A binder for this site on a MIP18 family-like domain-containing protein from flowering plants (Mesangiospermae) faced a mixed chemical problem. Helices and loops set hydrophobic side chains among charged ones, and covering the former risked taking water away from the latter.

The target sequence was: MYVLVIFDLRSINIVRDIRDPEHPYSLEQLSVLSEESITVDEKLDRILITFTPTIQHCSMATVIGLCLRIKLKDCFPPHFKVDIKVAPGSHADEEAVNKQLNDKERIVAAMENPNLRQLVDECLYSSEL

The starting antibody Fv was: VH: QVQLKQSDAELVKPGASVKISCKASGYTSTSSFMHWVKQKPEQGLDWIGYIYTSLGSVKYNEKFKDKVTLTADKSSSTASMHLNSLTSEDSAVYFCKRRYEDTPYWGQGTTLTVSS VL: DILMTQSHKFMSTSVGDRVSITCKASQDIINNLAWYQQKPGRSPKVLIYSASTRNTGVPDRFTGSGSGTDFTLTISNVQSEDLTDYFCQQYFSPPATFGVGTKLELK

Modelled complex:
Amino acid sequence: MYVLVIFDLRSINIVRDIRDPEHPYSLEQLSVLSEESITVDEKLDRILITFTPTIQHCSMATVIGLCLRIKLKDCFPPHFKVDIKVAPGSHADEEAVNKQLNDKERIVAAMENPNLRQLVDECLYSSEL
Amino acid sequence: QVQLKQSDAELVKPGASVKISCKASGYTSTSSFMHWVKQKPEQGLDWIGYIYTSLGSVKYNEKFKDKVTLTADKSSSTASMHLNSLTSEDSAVYFCKRRYEDTPYWGQGTTLTVSS
Amino acid sequence: DILMTQSHKFMSTSVGDRVSITCKASQDIINNLAWYQQKPGRSPKVLIYSASTRNTGVPDRFTGSGSGTDFTLTISNVQSEDLTDYFCQQYFSPPATFGVGTKLELK
Repeated sequence: MYVLVIFDLRSINIVRDIRDPEHPYSLEQLSVLSEESITVDEKLDRILITFTPTIQHCSMATVIGLCLRIKLKDCFPPHFKVDIKVAPGSHADEEAVNKQLNDKERIVAAMENPNLRQLVDECLYSSEL
Repeated sequence: QVQLKQSDAELVKPGASVKISCKASGYTSTSSFMHWVKQKPEQGLDWIGYIYTSLGSVKYNEKFKDKVTLTADKSSSTASMHLNSLTSEDSAVYFCKRRYEDTPYWGQGTTLTVSS
Repeated sequence: DILMTQSHKFMSTSVGDRVSITCKASQDIINNLAWYQQKPGRSPKVLIYSASTRNTGVPDRFTGSGSGTDFTLTISNVQSEDLTDYFCQQYFSPPATFGVGTKLELK
């Protein structure tokens, strides 16, 4: 119980400062993320994060999802399952985007794409002191 | 708990190459970025670049891109910086640093002296 | 490249005084600024990050303020151990850049 609360607080601190790929502001500043966005279940070794794109046709949902996945995987034990979703009703292609964000083969392929990796690195850098 | 241990000081001749290593221990890091910084005796600090160790991607400061190669070995938790074609301008203390939670942890520094 | 300017290389003060060290960025870096303390022969130590957030274990006499382009580190009730070097760093965009530093010395 106490540990789950600590993980929830720690999780938002890990990801709150990620820069939006389309705007010069953090995901928290744009209300893409809030404390309610992240759920850690330590008993099941699972993390669910739900984010709200700034517009319903956001083409950068995959970049945001990759940034979140990379940051969370760096901070939690490797056996934790990370599930990433857009908030219900926040994206025109919600079902397809959620499937893409959690498809292991698509995640690996995206990380091998040098253009996507550059965008991810740029978004993550602004949170790196 | 988290520690960055750098390799020992080096005294080398001009034209040589050197590899400076940085080993992470106590690893439960909140970041995969390993940064490198140069500090000359006049107290100036220059950011050299980073390696994102989980992806292998690198970013170099333009002023070092022809001087430096960054690598990482995940199995040993060690990042390395290779400096080529050394001159006296490369004499400095070199630091690795890596963020844990909200703040960076710095290695102890590696003094490189390039002398005839 | 974002230039970080500290206008004074040296500042003289007395124990017990209040001193402010400034740092200016050549462009808007929002709050992506850190303040470091460095003693001779030692690694830099983060005092302040996110412009105004004090790092764990840093005495509350150290205060960071400012945003955008103008930033200030204030040391209230200066102690003898505070008479050392201070510099700022931006981490808004690569390359990361540092101020040249301000050495705080006894008047």

All structures and changes in binding described here were computed, not measured. Numbering is sequential along each chain; binder residues are marked VH or VL, and unmarked residues belong to the target. Each variant was made from and compared with the current lead, initially the starting Fv.

VH S57Q + VH P104I left the ranking about the same. VH Gln57 made a hydrogen bond to Asp121, which the shorter serine had only grazed, and VH Ile104 lay against Leu129 as the proline had. Hydrogen bonds from VH Ser31 to Glu128 and VH Ser32 to Asp74 disappeared, perhaps offsetting the new one. Neither mutation was kept.

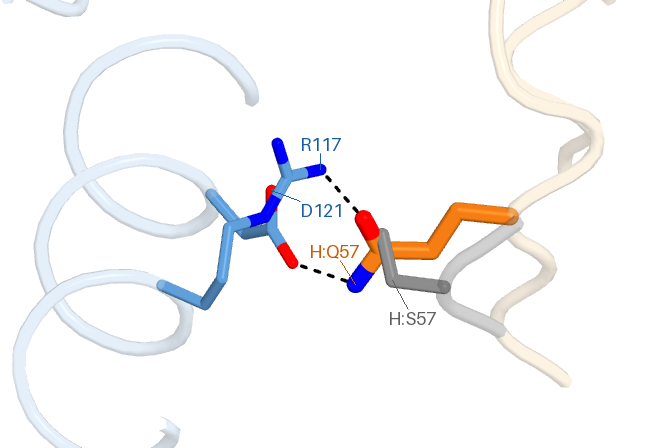
VH S57Q is shown near Arg117 and Asp121, with the old side chain gray, the new one orange and target residues blue. Here and below, any dashes link polar atoms that lie close in one sampled model; some don't hold up in repeat predictions, and the text doesn't count them.

VH S57I + VH E101G + VL F92M gave a large predicted loss and was discarded. VL Phe92 had rested against Arg19 and hydrogen-bonded to it through the backbone, whereas the two VH positions had made little contact. That made the lost ring a plausible cause, but the variant could not be placed reliably on the target.

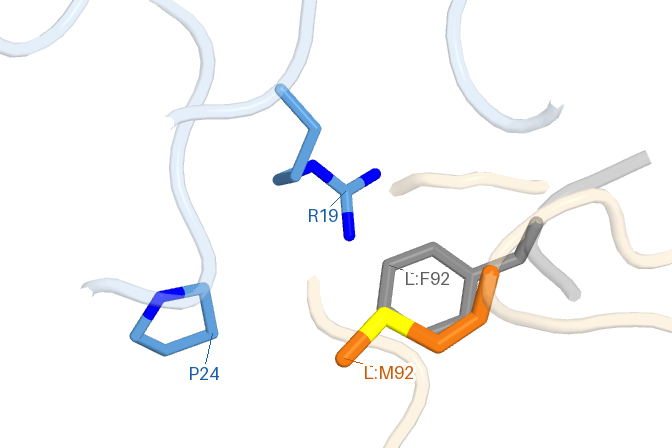
VL F92M is shown with Arg19 and Pro24.

VH D102H had an essentially neutral predicted effect. The aspartate had only brushed Leu129, and histidine added just a glancing contact with Asp17. Removing the negative charge was evidently not enough to help, and the starting Fv remained the current lead.

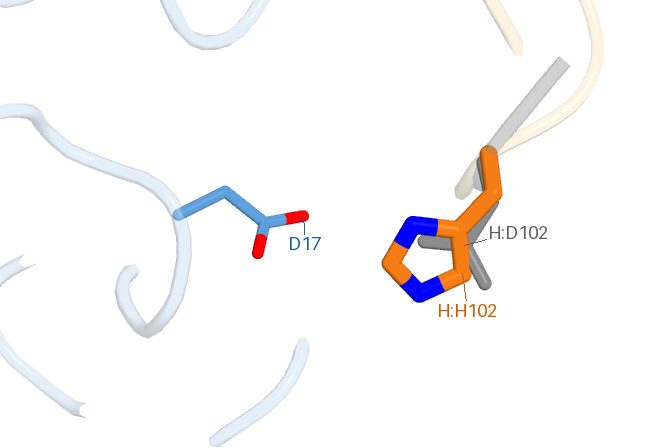
VH D102H is shown near Asp17, with the old binder laid onto the new pose.

VH R99K + VH D102Y ranked higher. VH Tyr102 reached a target helix, lying against Asn13 and hydrogen-bonding to the Arg10 backbone. VH Lys99 kept the arginine's hydrogen bond to the Ser127 backbone and still touched Glu128, giving up the salt bridge but also a close approach to the like-charged Lys71. Elsewhere, VL Tyr91 gained contact with Ser126, while VH Ser31 and VH Ser32 lost their original hydrogen bonds. The tyrosine's reach, reduced repulsion or both could explain the result. The pair entered the current lead.

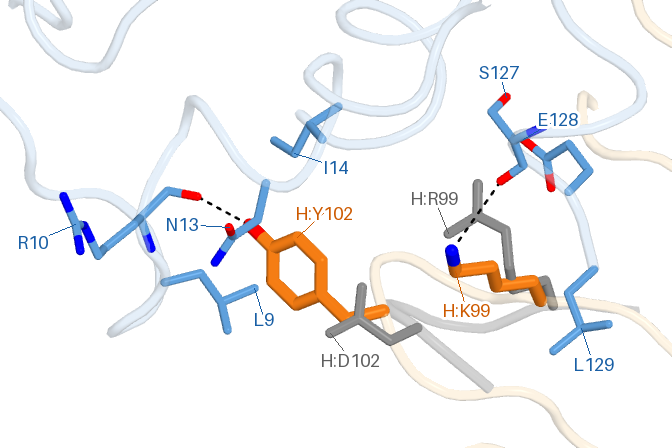
VH R99K + VH D102Y is shown with Arg10, Asn13, Ser127, Glu128 and their neighbours.

With VH S31K + VH L55W + VL F92D, the modelled interaction got much weaker. In the current lead, VH Ser31 hydrogen-bonded to Asp74, VH Leu55 fitted against Ile70 and Met111, and VL Phe92 covered Pro24. Tryptophan may have crowded its hydrophobic patch, and aspartate would poorly replace a ring against proline. No dependable structure emerged to test either idea, and the variant was dropped.

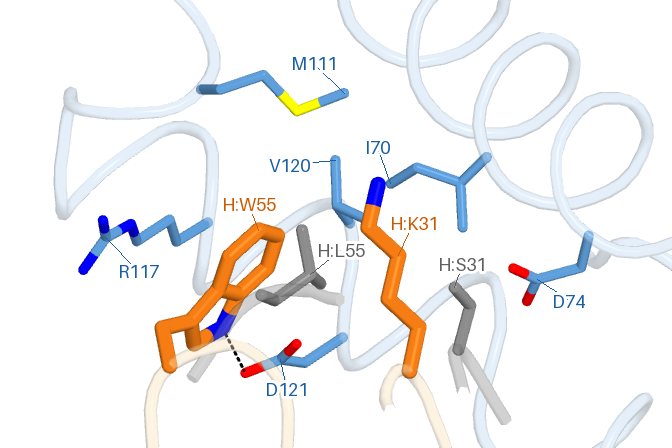
VH L55W and VH S31K are shown with target residues including Ile70, Asp74 and Met111.

The predicted effect of VH S57D + VL Y49G was strongly negative. VH Ser57 had by now formed a hydrogen bond to Asp121, so aspartate probably brought two negative charges together. VL Tyr49 had scarcely met Leu129, although glycine might have loosened the framework there. The binding geometry was uncertain, and both mutations were rejected.

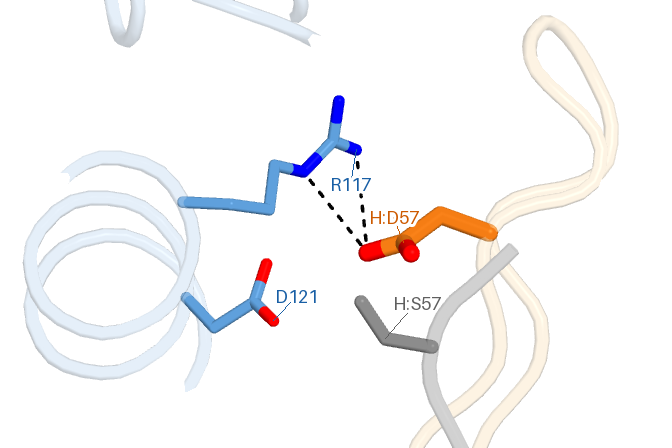
VH S57D is shown beside Arg117 and Asp121.

VH Y52H + VL N32D + VL P95L ranked far lower and was set aside without a reliable placement. VH Tyr52 had contacted Ile70 and Leu124 while hydrogen-bonding to Asp74, a span that the shorter histidine might not match. The two VL residues had made only marginal contacts, but a new charge or a lost proline could also have mattered.

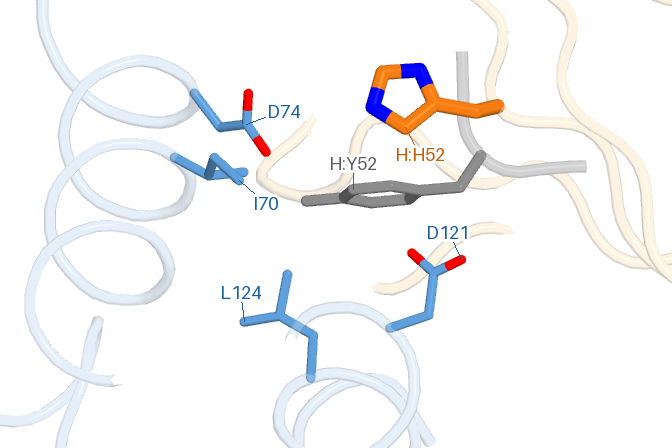
VH Y52H is shown with Ile70, Asp74, Asp121 and Leu124, with the variant laid onto the earlier design's pose.

VL Y91P + VL P95M produced a large predicted loss and was not retained. VL Tyr91 had lain against Ser126 and Leu129, while VL Pro95 had skimmed Tyr125. The new complex was poorly defined, but removing the aromatic ring and relocating a proline plausibly changed both the surface and the shape of this loop.

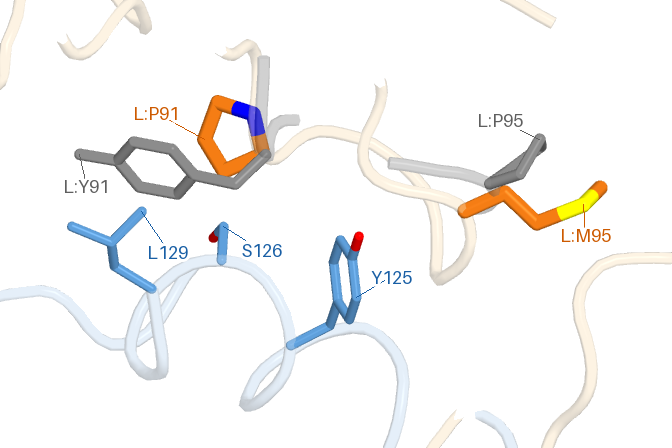
VL Y91P + VL P95M is shown with Tyr125, Ser126 and Leu129, with the variant laid onto the earlier design's pose.

VL F92N alone made the modelled interaction much weaker, leaving no trustworthy binding geometry. Asparagine could in principle have kept the backbone hydrogen bond to Arg19, so the result pointed to the phenylalanine side chain and its nonpolar contact with Pro24. Phenylalanine stayed.

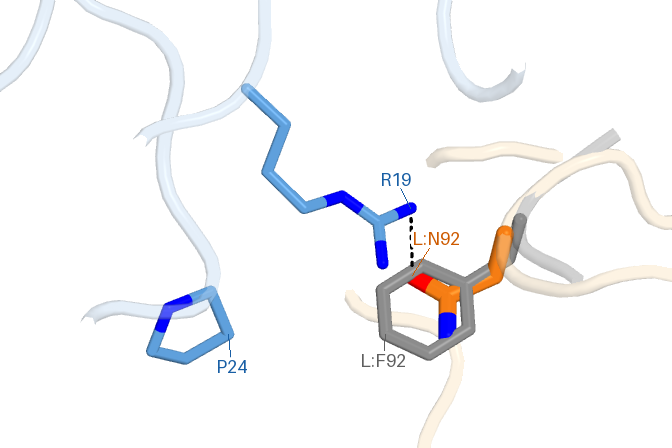
VL F92N is shown beside Arg19 and Pro24.

VH F33R brought a predicted gain. Phenylalanine had rested on Leu124 and Glu128 without answering the nearby negative charges. Arginine formed salt bridges to both Asp121 and Glu128, hydrogen-bonded to the Asp121 backbone and lay against Tyr125. Around it, VH Tyr50 gained a hydrogen bond to Asp121 and VH Leu55 reached Val120, while VH Tyr52 left Ile70 and bonded to Glu128. A long cationic side chain apparently suited this acidic patch, and the variant became the current lead.

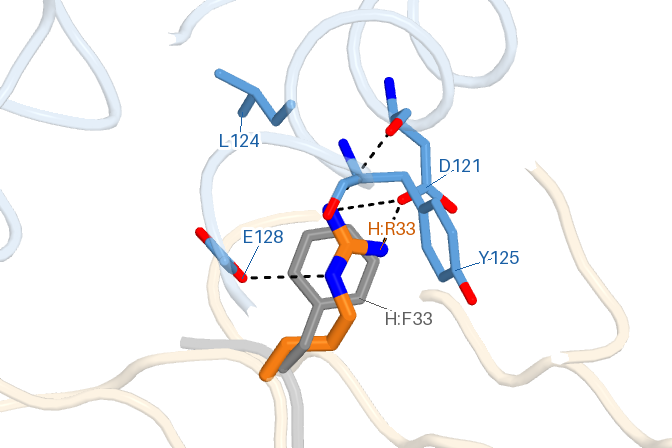
VH F33R is shown with Asp121, Leu124, Tyr125 and Glu128.

VH R98V ranked far lower and was discarded. Neither residue held a steady contact with the target, so direct contacts did not explain the result. VH Tyr52 lost its hydrogen bond to Glu128 and VH Glu101 its contact with Ile6, suggesting that the arginine helped position the binding loops.

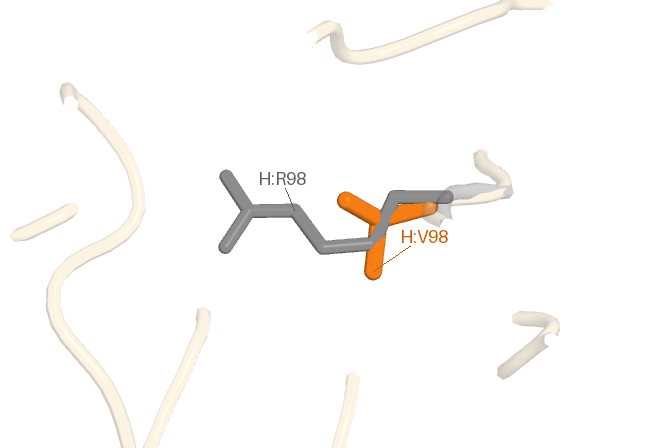
VH R98V is shown with no target residue close enough to draw.

For VH S57K + VL F92V, the predicted loss was large. VH Lys57 touched Asp121 but replaced the serine's hydrogen bond with no salt bridge, despite the opposite charges. VL Val92 gave up Arg19 and Pro24 and merely grazed Tyr125 and Ser126. The binder shifted on the target, and VL Ile30 lost Tyr25. Neither mutation was carried forward.

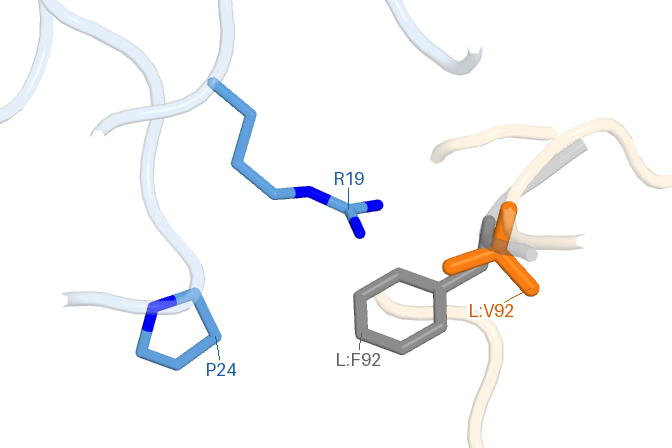
VL F92V is shown with Arg19 and Pro24.

VL Y49I + VL F92W had a strongly negative predicted effect. VL Ile49 settled against Leu129, but VL Val46 lost its contact there. VL Trp92 still covered Arg19 and Pro24, yet its backbone hydrogen bond was gone, and VL Ile30 again lost Tyr25. The larger ring may have displaced the loop, although the framework mutation could have shared the blame. The current lead stood.

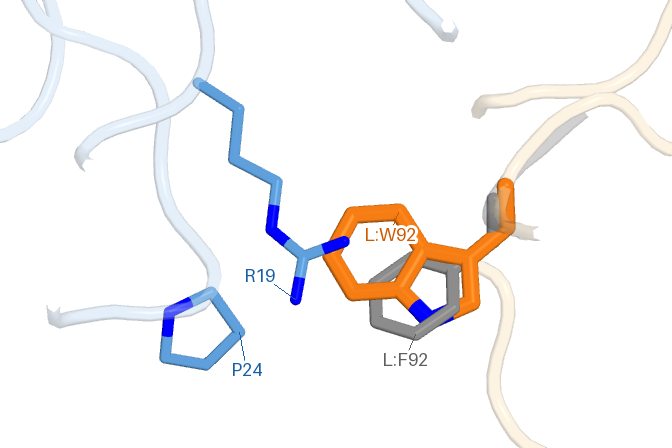
VL F92W is shown near Arg19 and Pro24.

VH Y27R + VH K99R + VL N31D ranked far lower and was dropped. VH Tyr27 had contacted Met1 and Tyr2, VH Lys99 had lain against Glu128, and VL Asn31 had only brushed Gln29. With three mutations and no reliable structure, the loss could not be assigned to the restored VH Arg99.

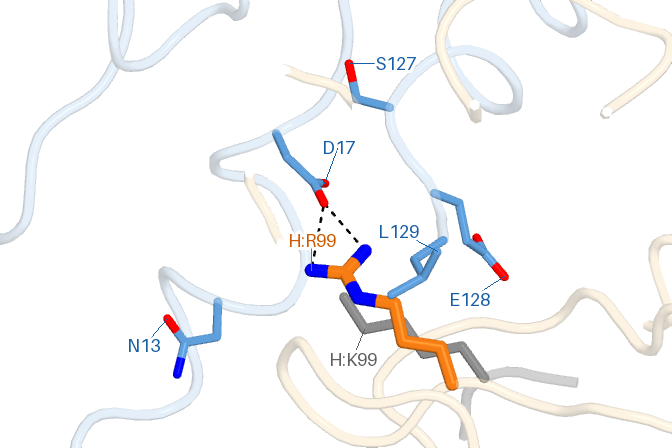
VH K99R is shown with Asn13, Asp17, Ser127, Glu128 and Leu129.

With VH Y50D + VL I30V + VL S93T, the modelled interaction got stronger. VL Val30 kept Tyr25 and added Pro24, while VL Thr93 stayed as marginal as the serine. VH Asp50 surrendered the tyrosine's hydrogen bond to Asp121 and most of its packing. However, VH Lys59 gained a salt bridge to Asp121, VH His35 bonded to the Glu128 backbone, and the VL Ala96 backbone bonded to Tyr125. These additions may have outweighed the losses, which included the hydrogen bond from VH Lys97 to the Leu129 backbone. No single mutation could be credited, and all three were kept.

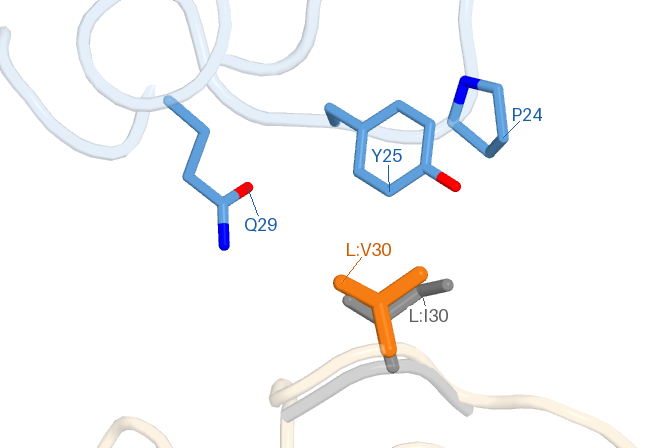
VL I30V is shown with Pro24, Tyr25 and Gln29.

This variant was the best overall and ranked far higher than the start. It carried VH F33R + VH Y50D + VH R99K + VH D102Y + VL I30V + VL S93T, and its interface was predicted with confidence.

Its sequence was: VH: QVQLKQSDAELVKPGASVKISCKASGYTSTSSRMHWVKQKPEQGLDWIGDIYTSLGSVKYNEKFKDKVTLTADKSSSTASMHLNSLTSEDSAVYFCKRKYEYTPYWGQGTTLTVSS VL: DILMTQSHKFMSTSVGDRVSITCKASQDIVNNLAWYQQKPGRSPKVLIYSASTRNTGVPDRFTGSGSGTDFTLTISNVQSEDLTDYFCQQYFTPPATFGVGTKLELK

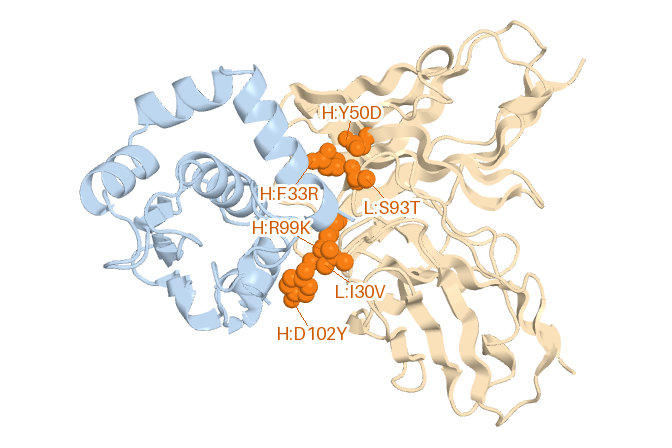
The final complex is shown with the target pale blue, the binder pale orange and side chains that differ from the start as orange spheres.

The predictions favored a binder that met the target's acids with well-placed partners: VH Arg33 between Asp121 and Glu128, VH Lys59 beside Asp121, and small hydrogen-bonding residues such as VH Ser54 at Asp74. Aromatic and aliphatic residues covered the nonpolar surface, with VH Tyr52 on Leu124, VH Leu55 on Ile70 and Val120, VL Pro94 on Tyr125 and VL Tyr91 on Leu129. VH Lys99 and VH Tyr102 were favored as a pair, the latter extending the interface to Asn13.

The predictions also favored keeping VL Phe92 at Arg19 and Pro24, since every variant that replaced it ranked far lower, although only asparagine was tested alone. They argued against valine in place of VH Arg98, despite its lack of steady target contact. Less certainly, because the evidence came from combined mutations, they discouraged a charge at VH position 57, extra bulk at VH position 55 and loss of VH Tyr52 or VL Tyr91.